A tyrosine, set on a helix among charged side chains, marks the site we are studying on a transposase IS200-like domain-containing protein. Our binder is a nanobody.

Target sequence: MKLDSNNHSVFLLYYHLVLVVKYRRNVFDDDMSDYAKDMFIRLSENYNITLVEWNHDVDHVHILFKAHPNTEMTKFINAYKSASSRLIKRDFPQVKKKLWKEMFWSRSFCLLTTGGSPIDVVKKYVENQGEK

Starting nanobody: QVQLQESGGGLVQPGGSLRLSCAASGFRIKFRTMSWVRQAPGEGREWVSSIFAADGETYYADSVKGRFTIARDNVKNTLYLLMDSLKSDDTAVYYCAKSGYSLRDVSTFDYWGQGTQVTVSS

Predicted complex (target, then binder):
């Protein structure tokens, strides 16, 4: 882990973020996942967030990133969900027929700091999102 | 299978121009950030330029800003680097790459081409 000392304090934490497609609709392929990842990278520069790892399944993405704890996490995540939903529907218009009412992301998200065994928490979160 | 194939390198005089091409197959460049990276003899890899997927916004290293232009043709699935006002310091092998987790940190980049040699000498 590379520590950032630019603000005269060392406060870098790793975060796991899971975003799930509304009602777990199967939408992601490699093209759509990479497109979503690039939008994350682009936006994260405005929030001093560094992407560390990106993995997708057909209905969700697992994102590992590092950030200062003072980062406005909810604002960043909501901005990302809004932008990525709009741009994915624009450039992959075929996705709209797979979506419930053209809603891409679930309203909730799972955000955890590293330190423990987050896989079980993430797995249970995803399982609880269900299909409609 | 993902492949990147660069072409268009060669020997030019200082002040000359070249257009590099990178033909991609196995994925569509429209949906990925693509980058040019160069490596001079005995040097590390130096990021040169990137084009973002969603908005097509372009970025350049300070050493090439104003002289180089990155572009893409999504129909031909081809990335370009238009190099003008070439200098001896631009002599390097030029690679196209699919960017990974960072715009400028080449250690995060996925899938690389084999490279094309650009030599600028009088």
């Amino acid at each position: 882990m590379k520590l950032d000392s630019n603000n005269h304090s060392v406060f870098l934490l790793y975060y796991h973020l899971v975003l799930v497609v509304k009602y777990r609709r199967n939408v992601f392929d490699d093209d759509m996942s990479d497109y979503a990842k690039d939008m994350f990278i682009r936006l994260s520069e405005n929030y001093n967030i560094t992407l560390v790892e990106w993995n997708h399944d057909v209905d969700h993405v697992h994102i590992l990133f590092k950030a200062h704890p003072n980062t406005e996490m909810t604002k960043f995540i909501n901005a990302y969900k809004s932008a990525s939903s709009r741009l994915i529907k624009r450039d992959f218009p075929q996705v709209k027929k797979k979506l419930w009412k053209e809603m891409f992301w679930s309203r909730s998200f799972c955000l955890l700091t590293t330190g423990g065994s987050p896989i079980d928490v993430v797995k249970k979160y995803v399982e609880n999102q269900g299909e409609k | 299978q993902v492949q990147l194939q660069e072409s268009g390198g060669g020997l030019v005089q200082p002040g000359g121009s070249l257009r590099l091409s990178c033909a991609a197959s196995g994925f569509r460049i429209k949906f990925r950030t693509m980058s040019w990276v160069r490596q001079a003899p005995g040097e590390g890899r130096e990021w040169v330029s990137s084009i973002f997927a969603a908005d097509g916004e372009t970025y350049y290293a300070d050493s090439v800003k104003g002289r180089f232009t990155i572009a893409r043709d999504n129909v031909k699935n081809t990335l370009y680097l238009l190099m003008d006002s070439l200098k001896s310091d631009d002599t390097a092998v030029y690679y196209c790459a699919k960017s990974g987790y960072s715009l400028r940190d080449v250690s995060t980049f996925d899938y690389w081409g084999q490279g094309t040699q650009v030599t600028v000498s009088s």

Every structure and binding outcome here is a computed prediction, with nothing measured at the bench. Numbering runs sequentially along each chain, without an antibody scheme, and residues belong to the binder unless assigned to the target.

That tyrosine is target Y35, and A53 and A54 of CDR2 rest against it. CDR1 faces target D31, D34 and D38, while CDR3 reaches the strand carrying target L51 and V52. Each step alters the parent, the best design so far, and only an improvement is carried forward.

Problem: How should we rate T33H for predicted binding: helpful, harmful or neutral?

Solution: Harmful. T33 in CDR1 hydrogen-bonds to target D38, and with histidine the nanobody has no reliable placement. The ring is probably too bulky to stand in for the small hydroxyl.

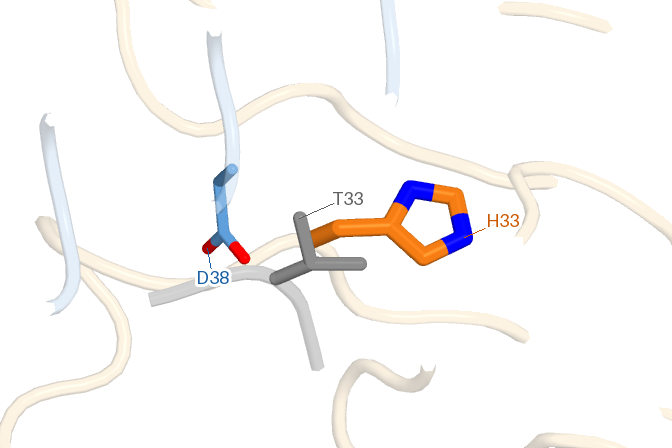
T33H beside target D38, with the old side chain gray, the new one orange and target residues blue. These views use one predicted model apiece and draw its polar contacts as dashes; the text counts only contacts that most of the models share.

Problem: Can G100W be regarded as beneficial for engaging the target?

Solution: No, it is predicted to be detrimental. G100 in CDR3 just brushes target K37 and I41. The tryptophan variant cannot be placed with confidence, which suggests there is little room against this helix.

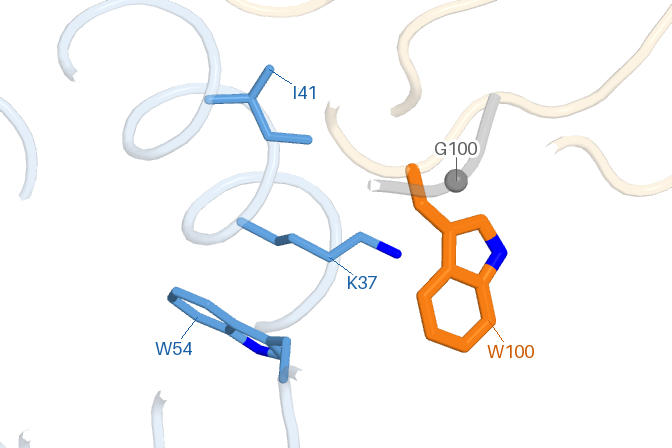
G100W laid onto the parent's pose, with target K37, I41 and W54.

Problem: What is the expected binding outcome of R28Y/R104S?

Solution: A reduction. R28 in CDR1 only grazes target D31, and R104 in CDR3 has no steady partner, so direct contacts hardly explain why the pose becomes uncertain. Losing positive charge near an acidic surface may matter.

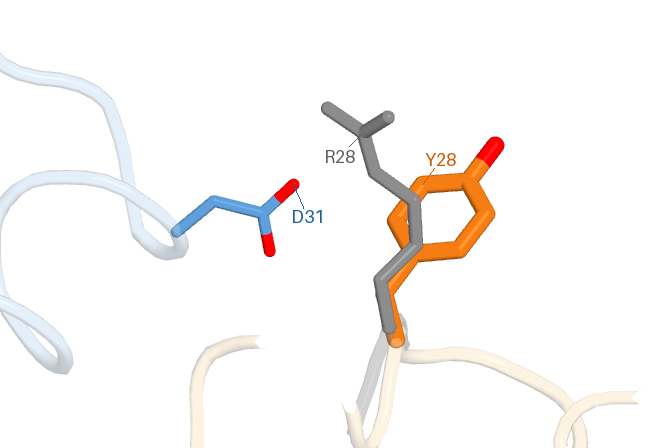
R28Y near target D31.

Problem: Should we consider R32K/T33H a downgrade from the parent?

Solution: Yes, a predicted downgrade. In the parent, R32 forms salt bridges with target D31 and D34, and T33 bonds to target D38. The variant has no dependable pose. Since T33H already hurts alone, we cannot tell whether lysine could replace the arginine.

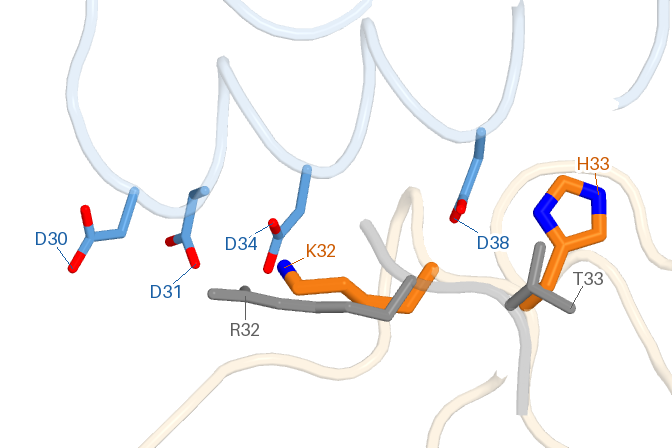
R32K/T33H laid onto the parent's pose, with target D30, D31, D34 and D38.

Problem: Relative to the parent, is R32Y modelled as a tighter or a looser binder?

Solution: Looser. Neutral tyrosine cannot form arginine's salt bridges to target D31 and D34, and no convincing complex emerges. This acidic patch appears to favor a positive partner in CDR1.

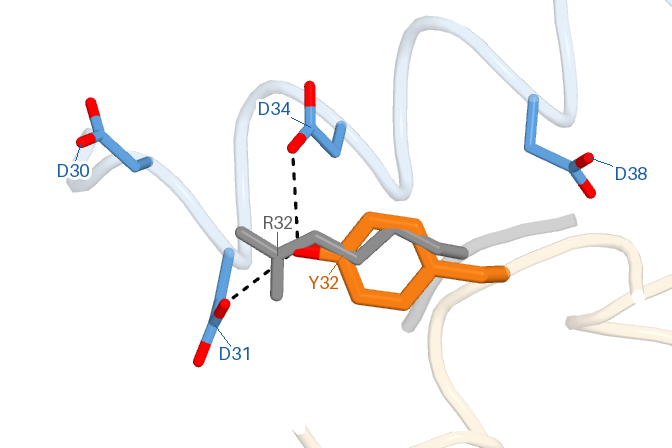
R32Y with target D30, D31, D34 and D38.

Problem: If Y101L is made, does predicted binding suffer?

Solution: No, it improves, and this variant becomes the parent. Y101 in CDR3 lies against target K37, L51, V52 and E53. Leucine keeps only the hydrophobic partners, target L51 and V52, while the binder's L103 gains packing against target I41 and E45. A smaller aliphatic side chain may let the loop settle more comfortably.

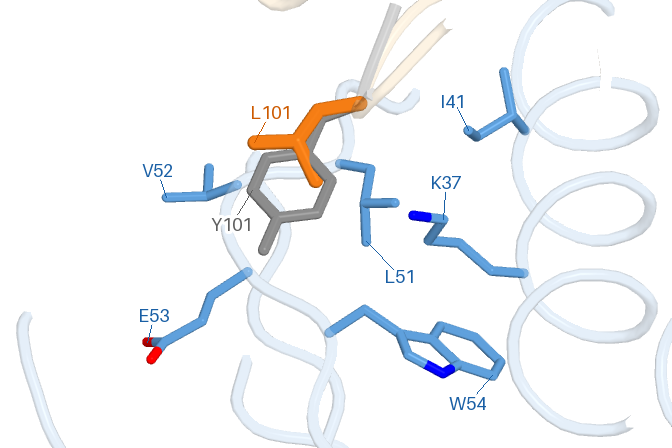
Y101L with target K37, I41, L51, V52, E53 and W54.

Problem: Does A54W/D55E help predicted binding, hurt it or leave it alone?

Solution: It hurts greatly. A54 sits against target Y35, with a backbone hydrogen bond to target R90, and D55 pairs with target R42. The variant finds no reliable pose. Glutamate keeps the charge, so added bulk in CDR2 is a plausible cause, though neither substitution is isolated.

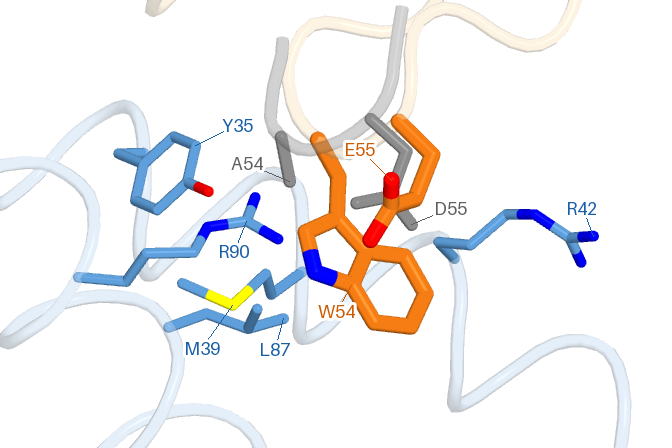
A54W/D55E with target Y35, M39, R42, L87 and R90.

Problem: Can we call R28I/A53P beneficial?

Solution: Yes, the predicted gain is large, and both substitutions join the parent. Isoleucine, like the arginine before it, only skims target D31. Proline keeps alanine's contact with target Y35 and adds target D38, although A54 loses its backbone bond to target R90. Proline may stiffen CDR2 in a shape that suits the helix, but the credit belongs to the pair.

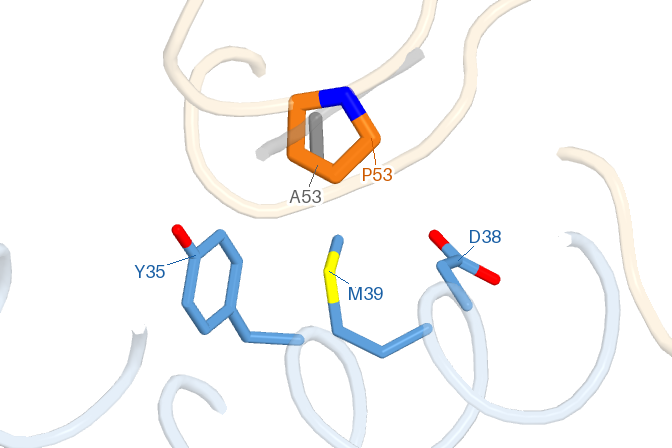
A53P with target Y35, D38 and M39.

Problem: What does F31R/F52D do to computed binding?

Solution: It reduces it sharply. F31 in CDR1 nestles against target D31 and F92, and F52 in CDR2 lies along target R42. With both rings exchanged for charged groups, the nanobody's placement is uncertain. Opposite charges nearby apparently cannot make up for the lost aromatic packing.

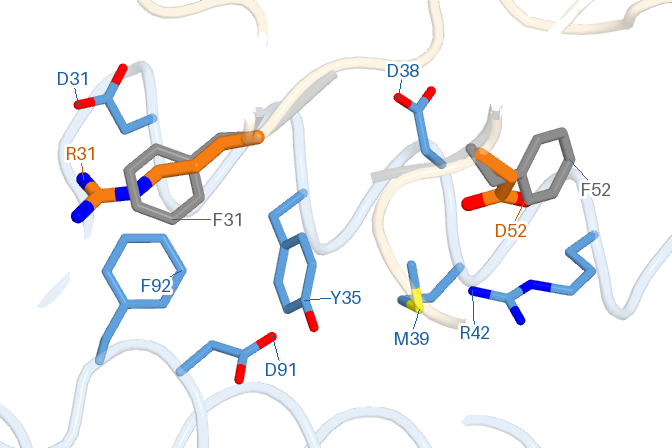
F31R/F52D laid onto the parent's pose, with target D31, Y35, D38, R42 and F92.

Problem: Would S99N/L103M count as a downgrade?

Solution: No, it is a predicted upgrade and becomes the parent. In CDR3, asparagine grazes target K37 just as serine does. Leucine's packing against target E45 gives way to methionine's light touch on target I41 and E45. These contacts do not explain the gain.

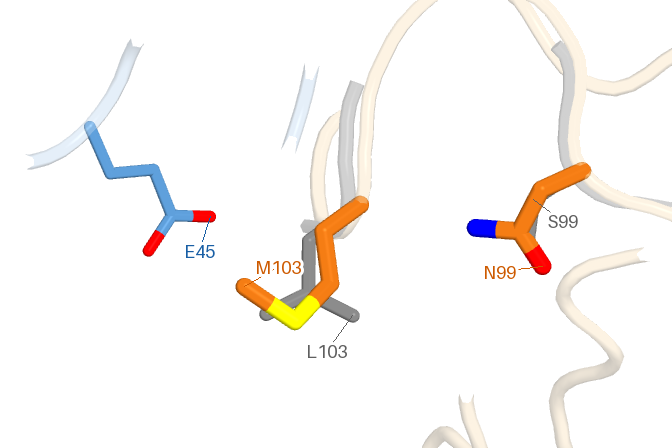
S99N/L103M with target E45.

Problem: Is R32P/F52L expected to bind more tightly or more loosely than the parent?

Solution: More loosely. Proline still touches target D34, but gives up arginine's salt bridges and its hydrogen bond to the backbone of target D30. Leucine retains target R42 but loses the ring's contact with target D38. Elsewhere, T33 loses a backbone bond to target D38, and D55 its salt bridge to target R90. New contacts, including those between I28 and target D31, seem insufficient to compensate.

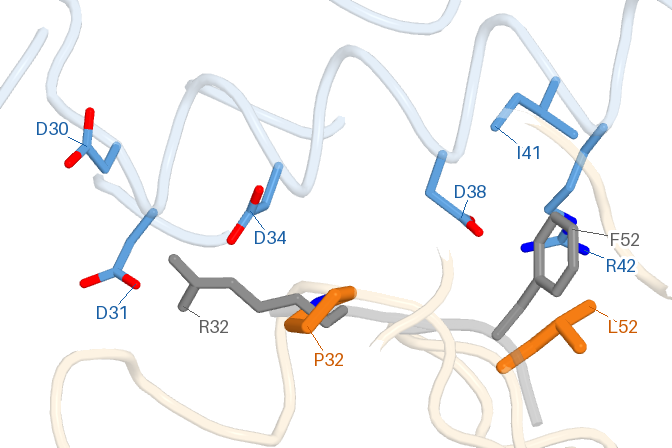
R32P/F52L with target D30, D31, D34, D38, I41 and R42.

Problem: Would modelled binding suffer with F31Y/A54G?

Solution: Yes, severely. Tyrosine keeps phenylalanine's partners, target D31, Y35 and F92, but glycine only brushes target Y35, R90 and D91. Hydrogen bonds from R32 to target D30 and from G100 to target K37 also disappear. The cost could come from the added hydroxyl, the missing methyl against target Y35, or both.

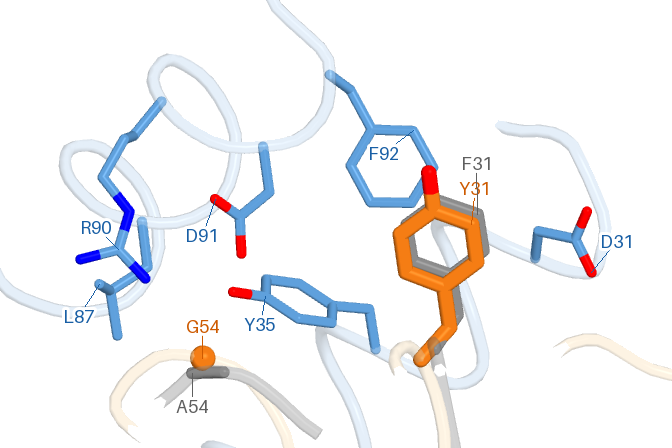
F31Y/A54G with target D31, Y35, L87, R90, D91 and F92.

Problem: How would you rate A54W/G100R: helpful, harmful or neutral?

Solution: Very harmful, by prediction. Tryptophan leaves target Y35 for target D38, M39, R42 and L87, while arginine preserves glycine's backbone bond to target K37. The pose shifts, P53 loses target D38, and R32 loses its bond to target D30. The larger side chains seem to make room for themselves at their neighbors' expense.

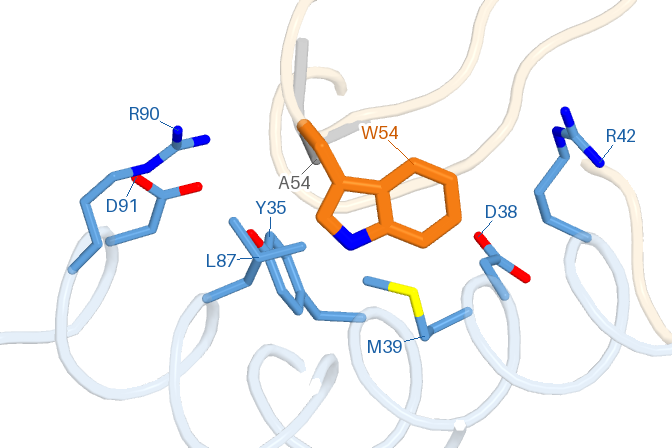
A54W with target Y35, D38, M39, R42, L87, R90 and D91.

Problem: Is A54G/G100S beneficial for engaging the target?

Solution: No, it is computed to be detrimental. Glycine trades alanine's packing against target Y35 for a backbone bond to target R90, and serine keeps the backbone bond to target K37. E57, L101 and M103 gain packing, but R32 again loses its bond to target D30. Alanine's methyl may be valuable, though serine could share the blame.

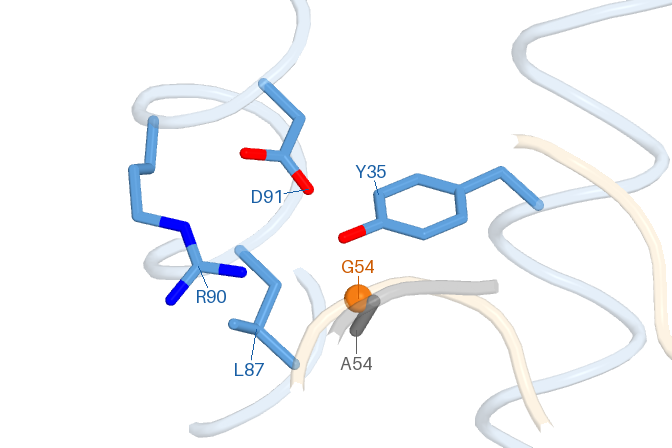
A54G with target Y35, L87, R90 and D91.

Problem: What binding outcome is predicted for Y59D/R104N?

Solution: A large reduction. In this parent, R104 forms a salt bridge with target E45, and Y59 in CDR2 lightly touches target R42. Neither replacement holds a steady contact, and F31 loses target Y35, although M103 gains packing against target E45. The broken bridge and a more negative binder are both plausible causes.

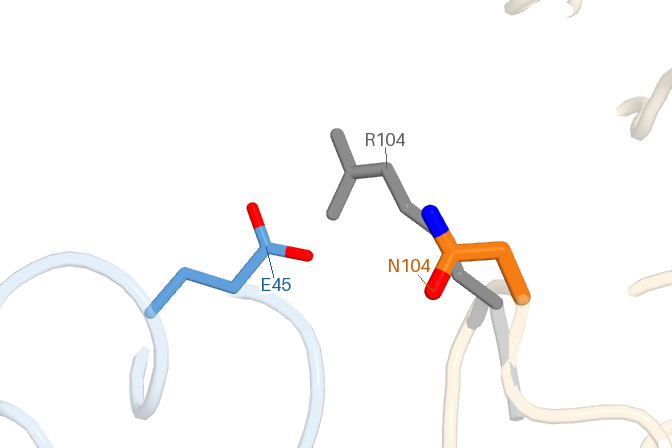
R104N near target E45.

Problem: Should E57D/G100D be considered a downgrade?

Solution: Yes, a steep one in the prediction. E57 in CDR2 pairs with target R42, and G100's backbone bonds to target K37, whereas the variant has no trustworthy pose. Aspartate may reach less well from position 57, and at 100 it adds bulk and negative charge beside an already acidic helix.

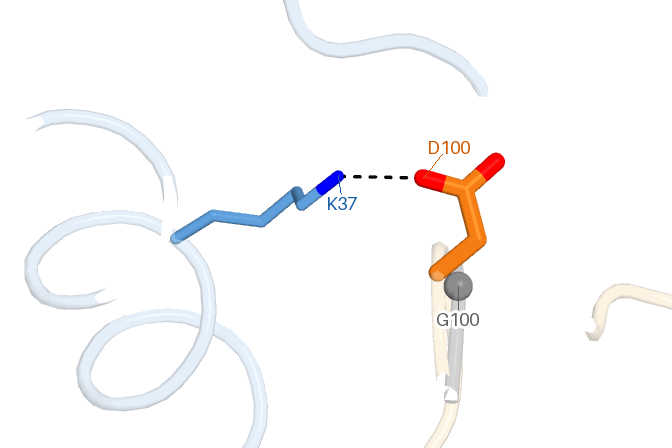
G100D near target K37.

Problem: Against the parent, is A54F/R104E predicted to be tighter or looser?

Solution: Much looser. Phenylalanine keeps target Y35, adds target D38, M39 and L87, and bonds through its backbone to target R90. However, R32 loses its bond to target D30, and glutamate at 104 forfeits the salt bridge to target E45, which it may repel. Crowding, charge reversal or both could outweigh the added contacts.

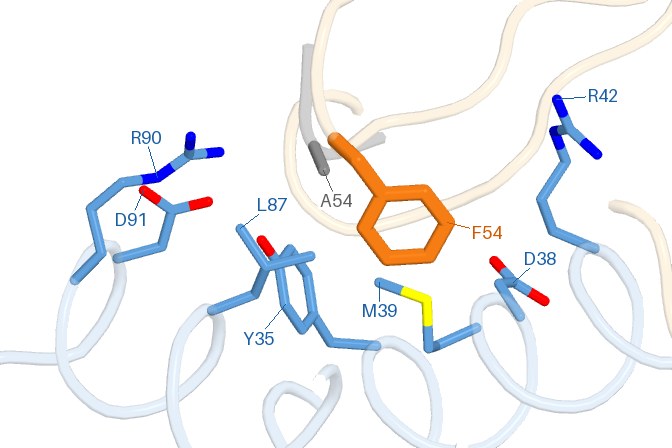
A54F with target Y35, D38, M39, R42, L87, R90 and D91.

The best design of the series carries R28I/A53P/S99N/Y101L/L103M. It ranks far above the start, with a confidently predicted interface.

Its sequence: QVQLQESGGGLVQPGGSLRLSCAASGFIIKFRTMSWVRQAPGEGREWVSSIFPADGETYYADSVKGRFTIARDNVKNTLYLLMDSLKSDDTAVYYCAKNGLSMRDVSTFDYWGQGTQVTVSS

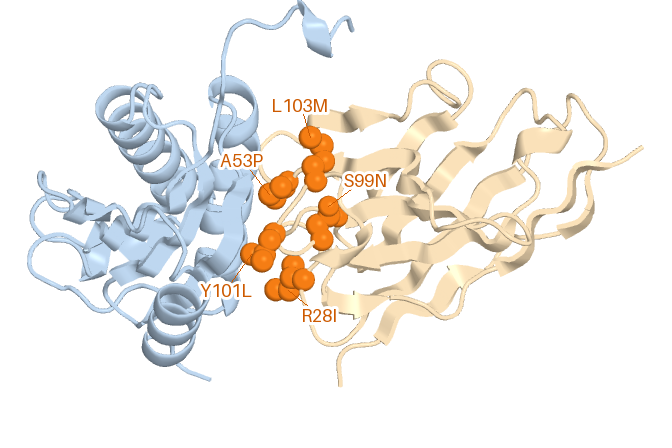
The final complex, with the target pale blue, the binder pale orange and side chains that differ from the start as orange spheres.

So what does this target want from a binder? The predictions favor matched charges: R32 against target D31 and D34, K98 against target D34, R104 against target E45, and the acidic D55 and E57 against target R90 and R42, respectively. They also favor a small hydrogen-bonding threonine at 33, facing target D38.

For packing, they favor F31, P53 and A54 around target Y35, F52 along target D38 and R42, and leucine over tyrosine at 101 beside target L51. Glycine suits position 100, where the backbone makes the bond. I28 with P53, and N99 with M103, are supported only as pairs.

The predictions argue against removing the arginines at 32 and 104, replacing the phenylalanines, enlarging 33 or 100, or making 54 larger or smaller. Several of these cautions rest on paired substitutions, so the firmest are those against T33H, R32Y and G100W, each tried alone.